# Side-chain changes in a minibinder against an adenine-specific DNA methyltransferase

This site on a site-specific, adenine-specific DNA methyltransferase from the Terrabacteria group poses a mixed chemical problem. Lysines, arginines and asparagines, many on loops, lie among exposed aromatic rings. A binder has to cover the nonpolar surface while offering partners to the polar groups it takes out of water.

Target sequence: MNKINPFIKWVGGKRQLLSEINVRKPEHFNNYFEPFVGGGAVFLALQNKNKTYINDISTELTDAYKTIKDDHLNLMKLLDKHQEAHKNNPKEYFYEMRSWDRDENWNQISQLEKTARLIYLNKTCFNGLYRVNKSGFFNTPWNGKLEINLYDRENIINLHNFLNKKVVINNGDFAEICKHAKKGDFIFFDPPYDLINATTFDSYTKNPFGVEGQKRLAELAHQLSERGCYVMLTNHNTPLINELYKDFKIDVVNVKRMINSKSDQRFGVETIIYNY

Starting minibinder, 93 residues: GLEDLGPDNIDQVDPKDFKNDPIEVADVAVSMYATAKEQIETESESEEEYDKAMKNYNKAKGKQADVLIKLFKEKGKADDPEIQKLMKIYNSL

Predicted starting complex, target first:
């Protein structure tokens, strides 16, 4: 089994929790479901022999997975061209590539070209942060790097091959793929995390998943549990999360760093929640 | 790790890269520094690495604030309610 790494950085990545997830995953399960796939660290580490269902609400992300599945050789050719062009004029090329979504021709740009742009921007923008303004235009600034490596060729080939085995790629609400889940299947939910404190920054983020999203997800998790599925979730250790999942096992896991200059809070303390 | 934050400082948001739109520049700066702070708090592997990263963060954040204040004055937007809201968030980071 070849190691496969995420091809991009995405919000909510769980590479630092992989070991904690791995030791707690079910010993035996049939199909695997990841309704908030993001960068995909967990499903790529599992490489389930049976069916895998991945989903995300982001059309741009799921289109990128489909492009790697369907057109990886042309994708790598485009990435090579972007890597060379970046080397020649890094800052100018970054802002030219960023500007594509502001052009009236944007809707005529192919999925292949948009995927190559997404990967390019991810590797050349500040912190891999996918961010758009109110008009929907990507607006993360350049990261200042003159030298870049947009992709690992062997990794893209291995990812392409795995995606073409028994992997279903869906774009939509997290509940959509769960209708296929049956007794003995394993579902891993990595949703937008619940807010630890009501701070000025929390107001600014306008958390669209919110308390109602957390409640709706918990209801689904309980339905899947009753169906006989193995269910695991990650989230912050908050009163809301502990109440919503009081019938599940809840393990508090610490992030690597617990140092905070303010003595009145411990941020980033996470839970792994599971029904088995 | 912290490799994306650079060895010496965090990059500045240049108003020219956003057509000098003061609201968008402030909004991006808030997002960048909030994201950088979260990364430092969750991904630092030692107290030494954390302290060094926070020192660079605070220095960069101060320089960025000077750029933002200058931009707001040049655009006559220092008293704009949305900018005041964003700067309150920025200063709290």
């Amino acid at each position: 089994m070849n190691k496969i790494n995420p091809f991009i950085k995405w919000v909510g990545g769980k590479r630092q929790l992989l070991s904690e997830i791995n030791v707690r995953k079910p010993e035996h399960f049939n199909n695997y479901f990841e309704p908030f796939v993001g960068g995909g660290a967990v499903f790529l580490a599992l490489q389930n022999k049976n069916k895998t269902y991945i989903n995300d609400i982001s059309t741009e992300l799921t289109d990128a997975y489909k492009t790697i599945k369907d057109d990886h050789l042309n994708l790598m050719k485009l990435l090579d061209k972007h890597q060379e062009a970046h080397k020649n004029n890094p800052k100018e090329y970054f802002y030219e590539m960023r500007s594509w979504d502001r052009d009236e021709n944007w809707n005529q740009i192919s999925q292949l070209e948009k995927t190559a742009r997404l990967i390019y921007l991810n590797k050349t923008c500040f912190n891999g942060l996918y961010r758009v303004n109110k008009s929907g235009f990507f607006n993360t600034p350049w990261n200042g790097k003159l030298e870049i490596n947009l992709y690992d060729r062997e990794n893209i080939i291995n990812l392409h091959n795995f995606l073409n085995k028994k992997v279903v790629i869906n774009n939509g609400d997290f509940a959509e793929i769960c209708k296929h889940a049956k007794k003995g299947d394993f579902i891993f939910f990595d949703p937008p995390y619940d807010l630890i404190n009501a701070t000025t920054f929390d107001s600014y983020t306008k958390n669209p998943f919110g308390v109602e999203g957390q409640k709706r997800l918990a209801e689904l998790a309980h339905q899947l549990s009753e169906r006989g599925c193995y269910v695991m979730l990650t989230n912050h250790n908050t009163p809301l999360i502990n109440e919503l999942y009081k019938d599940f096992k809840i393990d508090v896991v610490n992030v690597k760093r617990m140092i905070n200059s303010k003595s009145d809070q411990r941020f980033g303390v996470e839970t792994i929640i599971y029904n088995y | 790790g912290l490799e994306d934050l650079g060895p010496d400082n965090i990059d500045q948001v240049d108003p020219k890269d956003f057509k000098n739109d003061p609201i968008e520049v402030a909004d991006v700066a808030v997002s960048m520094y909030a994201t950088a702070k979260e990364q430092i708090e969750t991904e630092s592997e030692s107290e030494e690495e954390y302290d060094k990263a926070m020192k660079n963060y605070n220095k960069a954040k101060g320089k960025q604030a000077d750029v933002l204040i200058k931009l707001f004055k040049e655009k006559g937007k220092a008293d704009d309610p949305e900018i005041q809201k964003l700067m309150k968030i920025y200063n709290s980071l």

All structures and binding outcomes here were computed, and none has been backed by experiment.

In the starting model, the binder met the target mainly through its opening loop and helix 1, with further contacts from helices 2 and 3. Each design changed the best binder so far, called the reference, and was compared with it.

## Design 1: methionine 32 to tyrosine, isoleucine 40 to aspartate

In terms of predicted binding, Tyr32 with Asp40 was a large step backward. On helix 1, Met32 had rested against the target's Phe126 and Pro141, while Ile40 had no lasting partner. The variant could not be placed reliably. A rigid ring may have been too bulky at position 32, although aspartate, a poor helix former, could also have contributed.

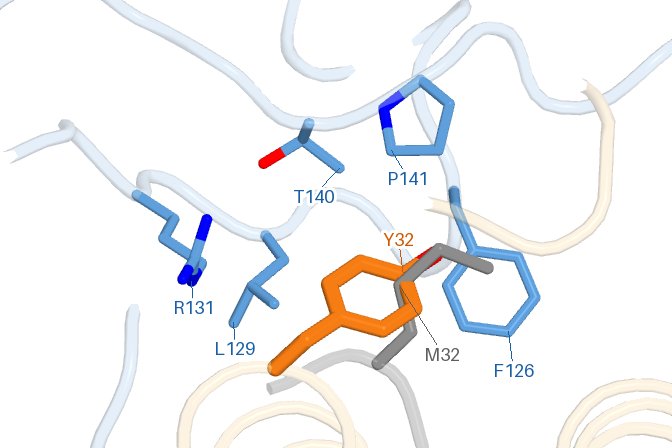
Methionine 32 to tyrosine near target Phe126 and Pro141, with the old side chain gray, the new one orange and target residues blue. Each close-up shows one of several predicted models, with close polar atoms joined by dashes; the text follows the consensus of the predictions, so the two can differ.

## Design 2: phenylalanine 18 to tyrosine, serine 44 to alanine

Due to Tyr18 and Ala44, the modelled interaction was reinforced, and this design became the reference. In the opening loop, Phe18 had lain against the target's Arg98, Asn139 and Pro141. Tyrosine gave up the proline contact but kept the others, adding hydrogen bonds to Arg98 and the Asn139 backbone. In a later loop, Ser44 had grazed target Lys256, whereas alanine made no consistent contact. The new hydroxyl seemed the likelier cause, though the changes were not separated.

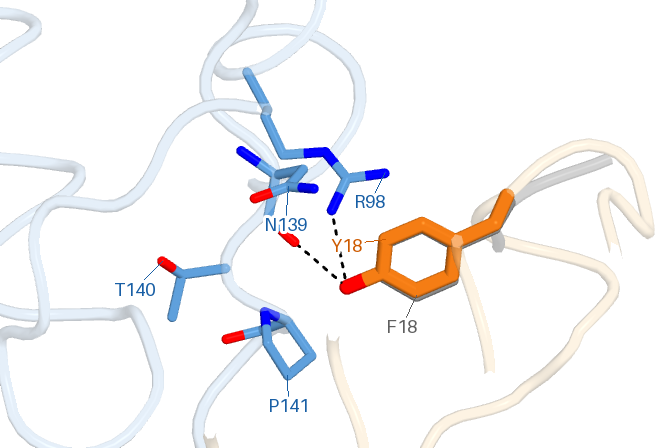
Phenylalanine 18 to tyrosine beside target Arg98, Asn139 and Pro141.

## Design 3: isoleucine 10 to arginine, serine 31 to asparagine

With Arg10 and Asn31 in place, predicted binding fell. Loop residue Ile10 had covered target Phe126, but arginine found no stable partner. On helix 1, Asn31 kept serine's contact with target Arg131 and added a hydrogen bond to it. Elsewhere, binder Asp4 lost its salt bridge to target Lys145. Exchanging nonpolar contact for a positive charge near a basic surface may have been the cost.

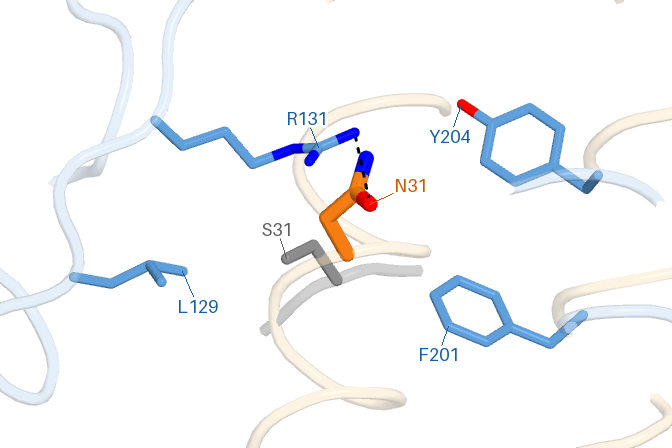
Serine 31 to asparagine among target Leu129, Arg131, Phe201 and Tyr204.

## Design 4: isoleucine 10 to tryptophan, threonine 42 to glycine

Introducing Trp10 and Gly42 yielded a binder predicted to be about equivalent to the reference, which was retained. Tryptophan leaned on target Phe126 as isoleucine had, suggesting room for a larger nonpolar group. Position 42 on helix 1 stayed marginal, brushing the target's Gln16 and Arg257 before and Lys256 and Arg257 afterward. Binder Thr35 gained contact with target Leu129, without evident net benefit.

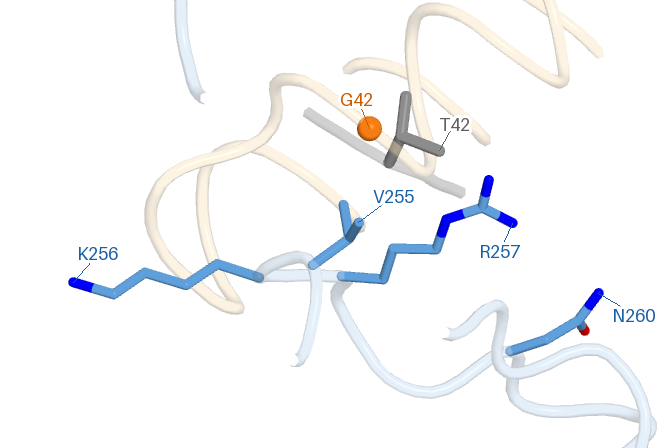
Threonine 42 to glycine near target Lys256 and Arg257.

## Design 5: glutamate 24 to arginine

Should Glu24 become arginine, the prediction ran, recognition of the target would deteriorate sharply. From helix 1, the glutamate had hydrogen-bonded to the target's Asn133 and Asn139, and without it no trustworthy complex emerged. Arginine is longer, oppositely charged and a donor rather than an acceptor, so it probably could not meet those amides in the same way.

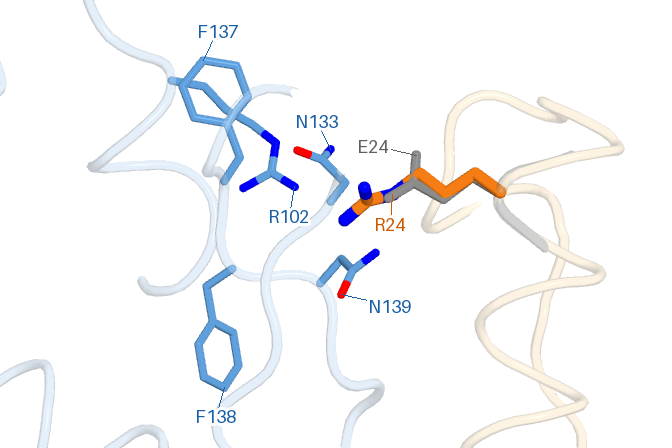
Glutamate 24 to arginine, overlaid on the earlier design's pose, near target Asn133 and Asn139.

## Design 6: methionine 32 to valine, glutamine 39 to threonine

For predicted binding, Val32 with Thr39 was an improvement, and both helix 1 changes were carried forward. In the reference, Met32 had touched only Phe126 of the target, while valine reached Pro141 as well. Gln39 had hydrogen-bonded to target Asn127, which threonine merely skimmed. Compact valine may have fitted neatly between the rings, but the gain could not be assigned to either change alone.

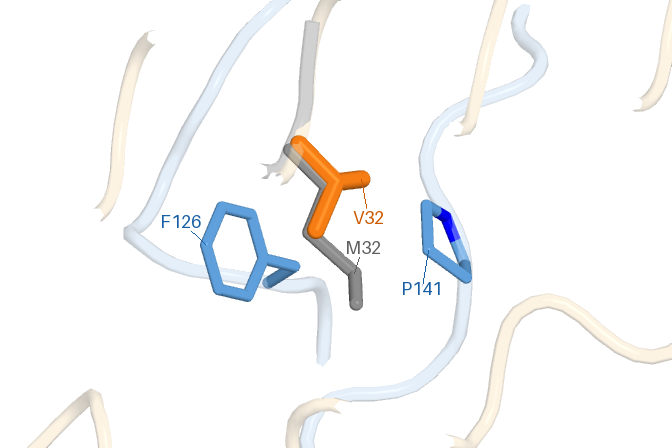
Methionine 32 to valine beside target Phe126 and Pro141.

## Design 7: aspartate 14 to asparagine, isoleucine 89 to leucine

Owing to Asn14 and Leu89, the computed interaction was severely undermined. Loop residue Asp14 had formed a salt bridge with target Lys91, which neutral asparagine hardly reached. On helix 3, Ile89 had fitted against the target's Thr200, Phe201 and Tyr204, and leucine lost Phe201. Both changes looked conservative, yet each removed an interaction, and either could have mattered.

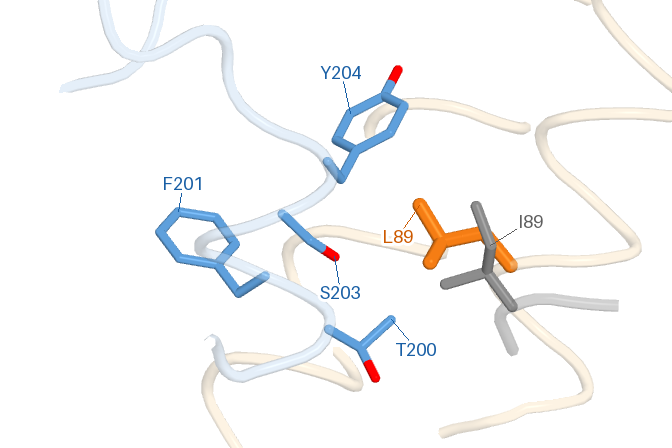
Isoleucine 89 to leucine beside target Thr200, Phe201 and Tyr204.

## Design 8: serine 31 to threonine, serine 46 to phenylalanine

With Thr31 and Phe46 present, expected binding fell steeply. Ser31 had sat against target Arg131 and hydrogen-bonded to it, while loop residue Ser46 had no regular partner. The variant's position on the target was uncertain. Threonine's extra methyl group may have crowded the interface, though an effect of phenylalanine on the binder's loop could not be excluded.

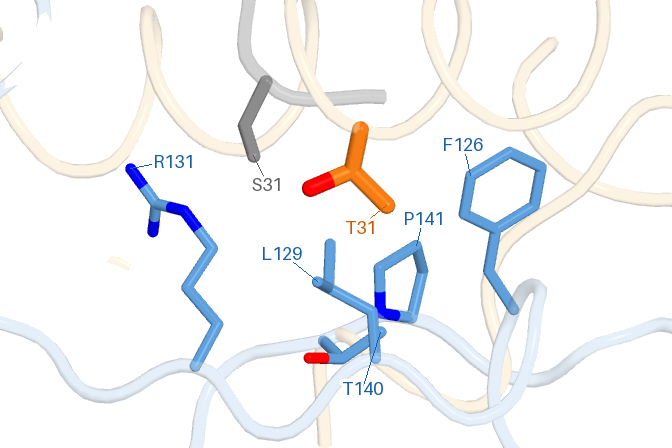
Serine 31 to threonine, overlaid on the earlier design's pose, near target Leu129, Arg131 and Pro141.

## Design 9: tyrosine 18 to leucine

Leucine at position 18 yielded a binder predicted to be far looser. Tyr18 had both pressed against and hydrogen-bonded to the target's Arg98 and Asn139, and the variant had no dependable bound arrangement. Leucine offers neither a flat ring nor a hydroxyl, so nonpolar character alone appeared insufficient here.

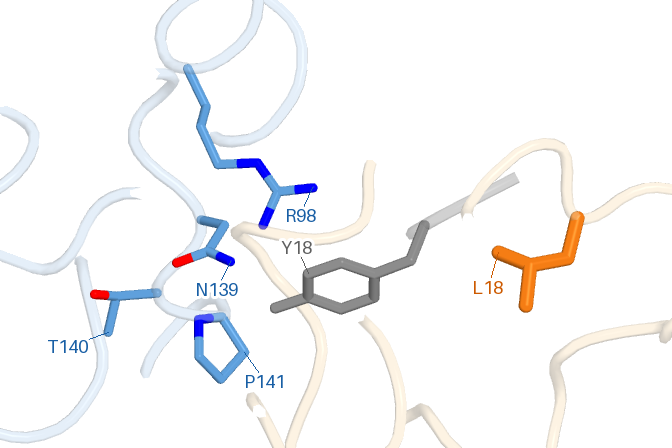
Tyrosine 18 to leucine, overlaid on the earlier design's pose, near target Arg98 and Asn139.

## Design 10: valine 28 to tyrosine

Were Val28 to become tyrosine, recognition was predicted to deteriorate greatly. This helix 1 valine had nestled against target Pro141, and the variant gave no convincing complex. The helix probably passed too close to the target's loop to admit a large ring.

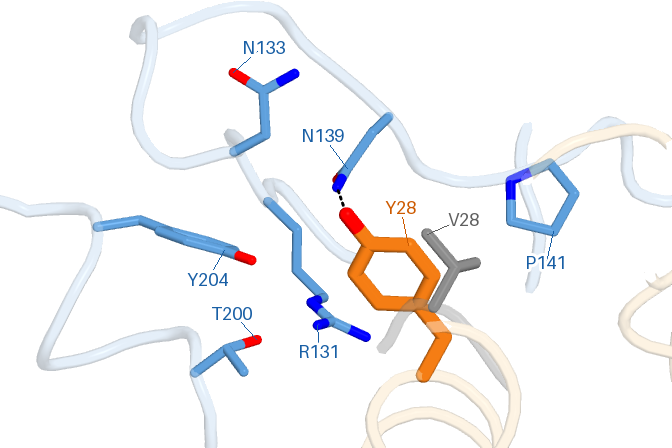
Valine 28 to tyrosine among target Arg131, Asn133, Asn139 and Pro141.

## Design 11: aspartate 17 to glutamate, valine 32 to methionine

In terms of predicted binding, Glu17 with Met32 was neither a gain nor a loss, and the reference stood. In the opening loop, glutamate kept Asp17's packing against target Tyr95 and its backbone hydrogen bond to target Arg98, but lost the hydrogen bond to Tyr95 and the salt bridge to target Lys91. Methionine kept target Phe126 and let go of Pro141. The contacts did not explain the level result, which cautioned against crediting valine alone for design 6.

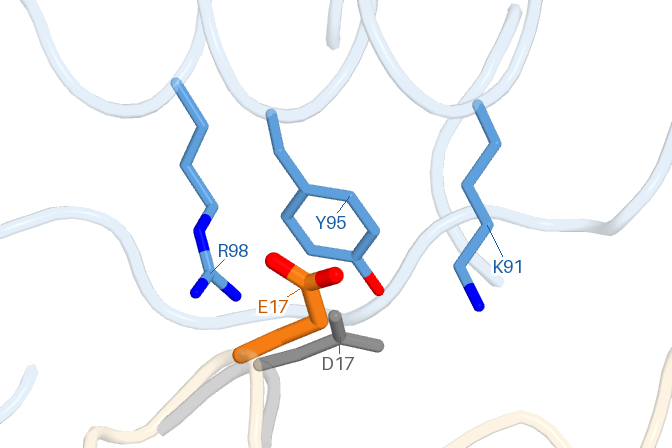
Aspartate 17 to glutamate beside target Lys91, Tyr95 and Arg98.

## Design 12: aspartate 27 to tryptophan, valine 28 to asparagine

Due to Trp27 and Asn28, the modelled interaction was badly undermined. On helix 1, Asp27 had formed a salt bridge with target Arg131 and had hydrogen-bonded to and lain against target Tyr204, while Val28 had covered target Pro141. No reliable placement remained. Replacing a paired charge with bulk, or setting an amide against proline, could each have been responsible.

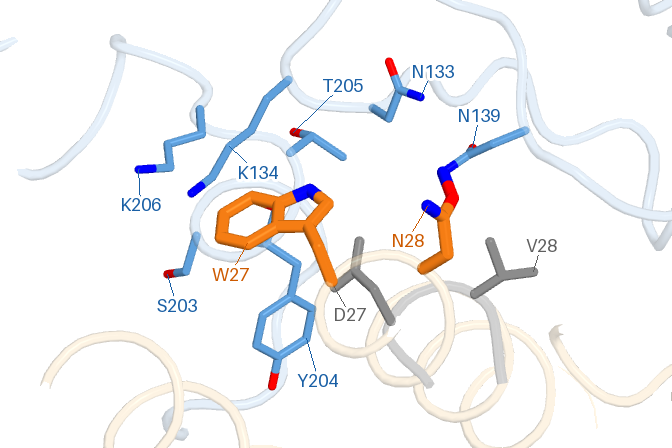
Aspartate 27 to tryptophan and valine 28 to asparagine near target Asn133, Asn139 and Tyr204.

## Design 13: threonine 35 to serine

With Ser35 in place, predicted binding rose, making this the new reference. On helix 1, Thr35 had rested on the target's Phe126 and Asn127, whereas serine hydrogen-bonded to Asn127. Binder Leu5 also came against Asn127, and binder Ser31 gained a hydrogen bond to target Tyr204. Removing a methyl group may have freed the hydroxyl to orient better and let its surroundings settle.

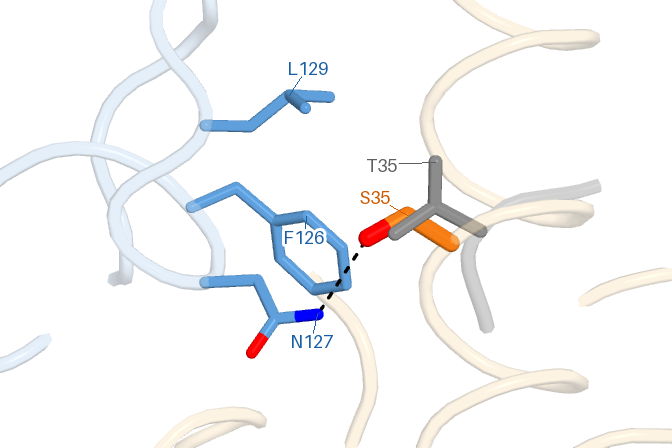
Threonine 35 to serine beside target Phe126, Asn127 and Leu129.

## Design 14: aspartate 4 to serine, tyrosine 18 to methionine

Placing Ser4 and Met18 in the opening loop yielded a binder computed to be looser. Asp4 had made a salt bridge with target Lys9 and a backbone hydrogen bond with target Asn127, but serine bonded only to Asn127. Methionine lost tyrosine's hold on target Arg98 and only grazed Asn139. Binder Leu5 and Val28 also parted from target Asn127 and Pro141, respectively. Both the missing charge and the missing ring plausibly contributed.

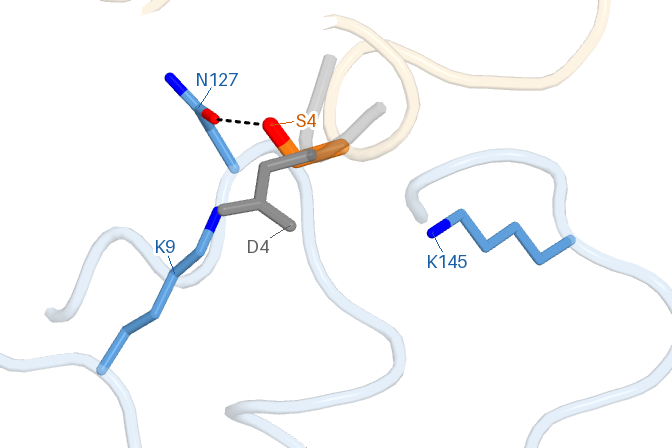
Aspartate 4 to serine near target Lys9, Asn127 and Lys145.

## Design 15: tyrosine 18 to leucine, alongside serine 35

If Tyr18 became leucine in the newer reference, recognition was again expected to deteriorate severely. Tyrosine had still been engaging the target's Arg98 and Asn139, and leucine once more left the complex ill-defined. Ser35 evidently could not compensate.

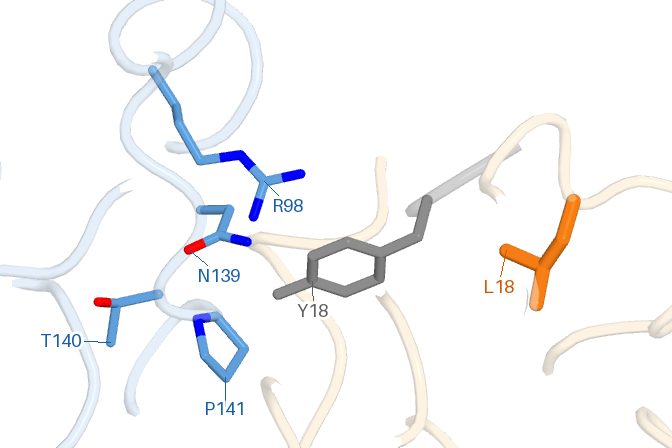
Tyrosine 18 to leucine, superposed on the earlier design's pose, beside target Arg98, Asn139 and Pro141.

## Design 16: valine 30 to isoleucine, alanine 34 to tyrosine

For predicted binding, Ile30 with Tyr34 brought neither gain nor loss, and the changes were not kept. On helix 1, position 30 still met the target's Phe201 and Tyr204, and position 34 still met Phe201. However, target Tyr204 lost its hydrogen bond with binder Ser31, along with its packing and backbone hydrogen bond with binder Asp27. Those losses may have offset any benefit of larger side chains.

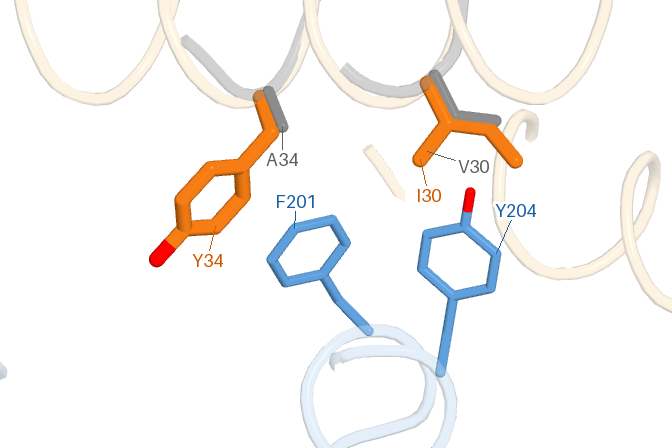
Valine 30 to isoleucine and alanine 34 to tyrosine beside target Phe201 and Tyr204.

## The resulting binder

Design 13 was the best overall, with predicted binding far better than the start's. It carried phenylalanine 18 to tyrosine, methionine 32 to valine, threonine 35 to serine, glutamine 39 to threonine and serine 44 to alanine.

Final sequence: GLEDLGPDNIDQVDPKDYKNDPIEVADVAVSVYASAKETIETEAESEEEYDKAMKNYNKAKGKQADVLIKLFKEKGKADDPEIQKLMKIYNSL

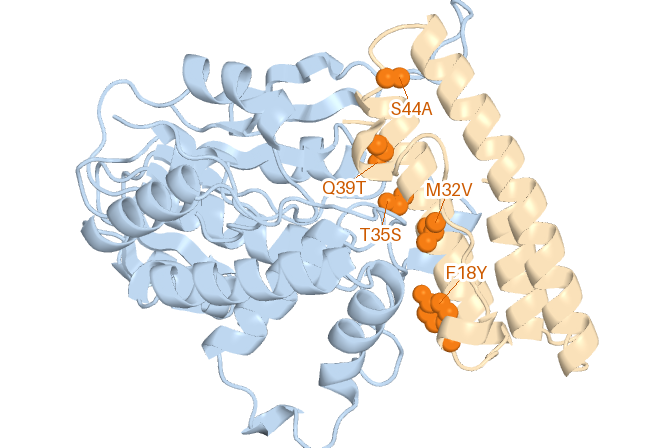
The whole final complex, with the target pale blue, the binder pale orange and side chains that differ from the start as orange spheres.

## What this target wants from a binder

The predictions favored specific partners for the target's polar groups. Binder Tyr18 offered a ring and a hydroxyl to target Arg98 and Asn139, and binder Glu24 a carboxylate to target Asn133 and Asn139. Binder Asp4 and Asp27 paired with target Lys9 and Arg131, respectively, though neither was changed alone. Small hydroxyl side chains suited binder position 31, facing target Arg131 and Tyr204, and position 35, facing target Asn127.

For the nonpolar patches, they favored aliphatic side chains: the binder's Ile10, Val28 and Val32 over target Phe126 and Pro141, and its Val30, Leu86 and Ile89 around target Phe201 and Tyr204. Designs with larger residues at binder positions 10, 30 and 34 could hold level but gained nothing.

The predictions argued most clearly against leucine at binder position 18, arginine at 24 and tyrosine at 28. Paired changes also suggested avoiding positive charge at 10, extra bulk at 31, a ring at 32, altered branching at 89 and removal of the acids at 4, 14 and 27.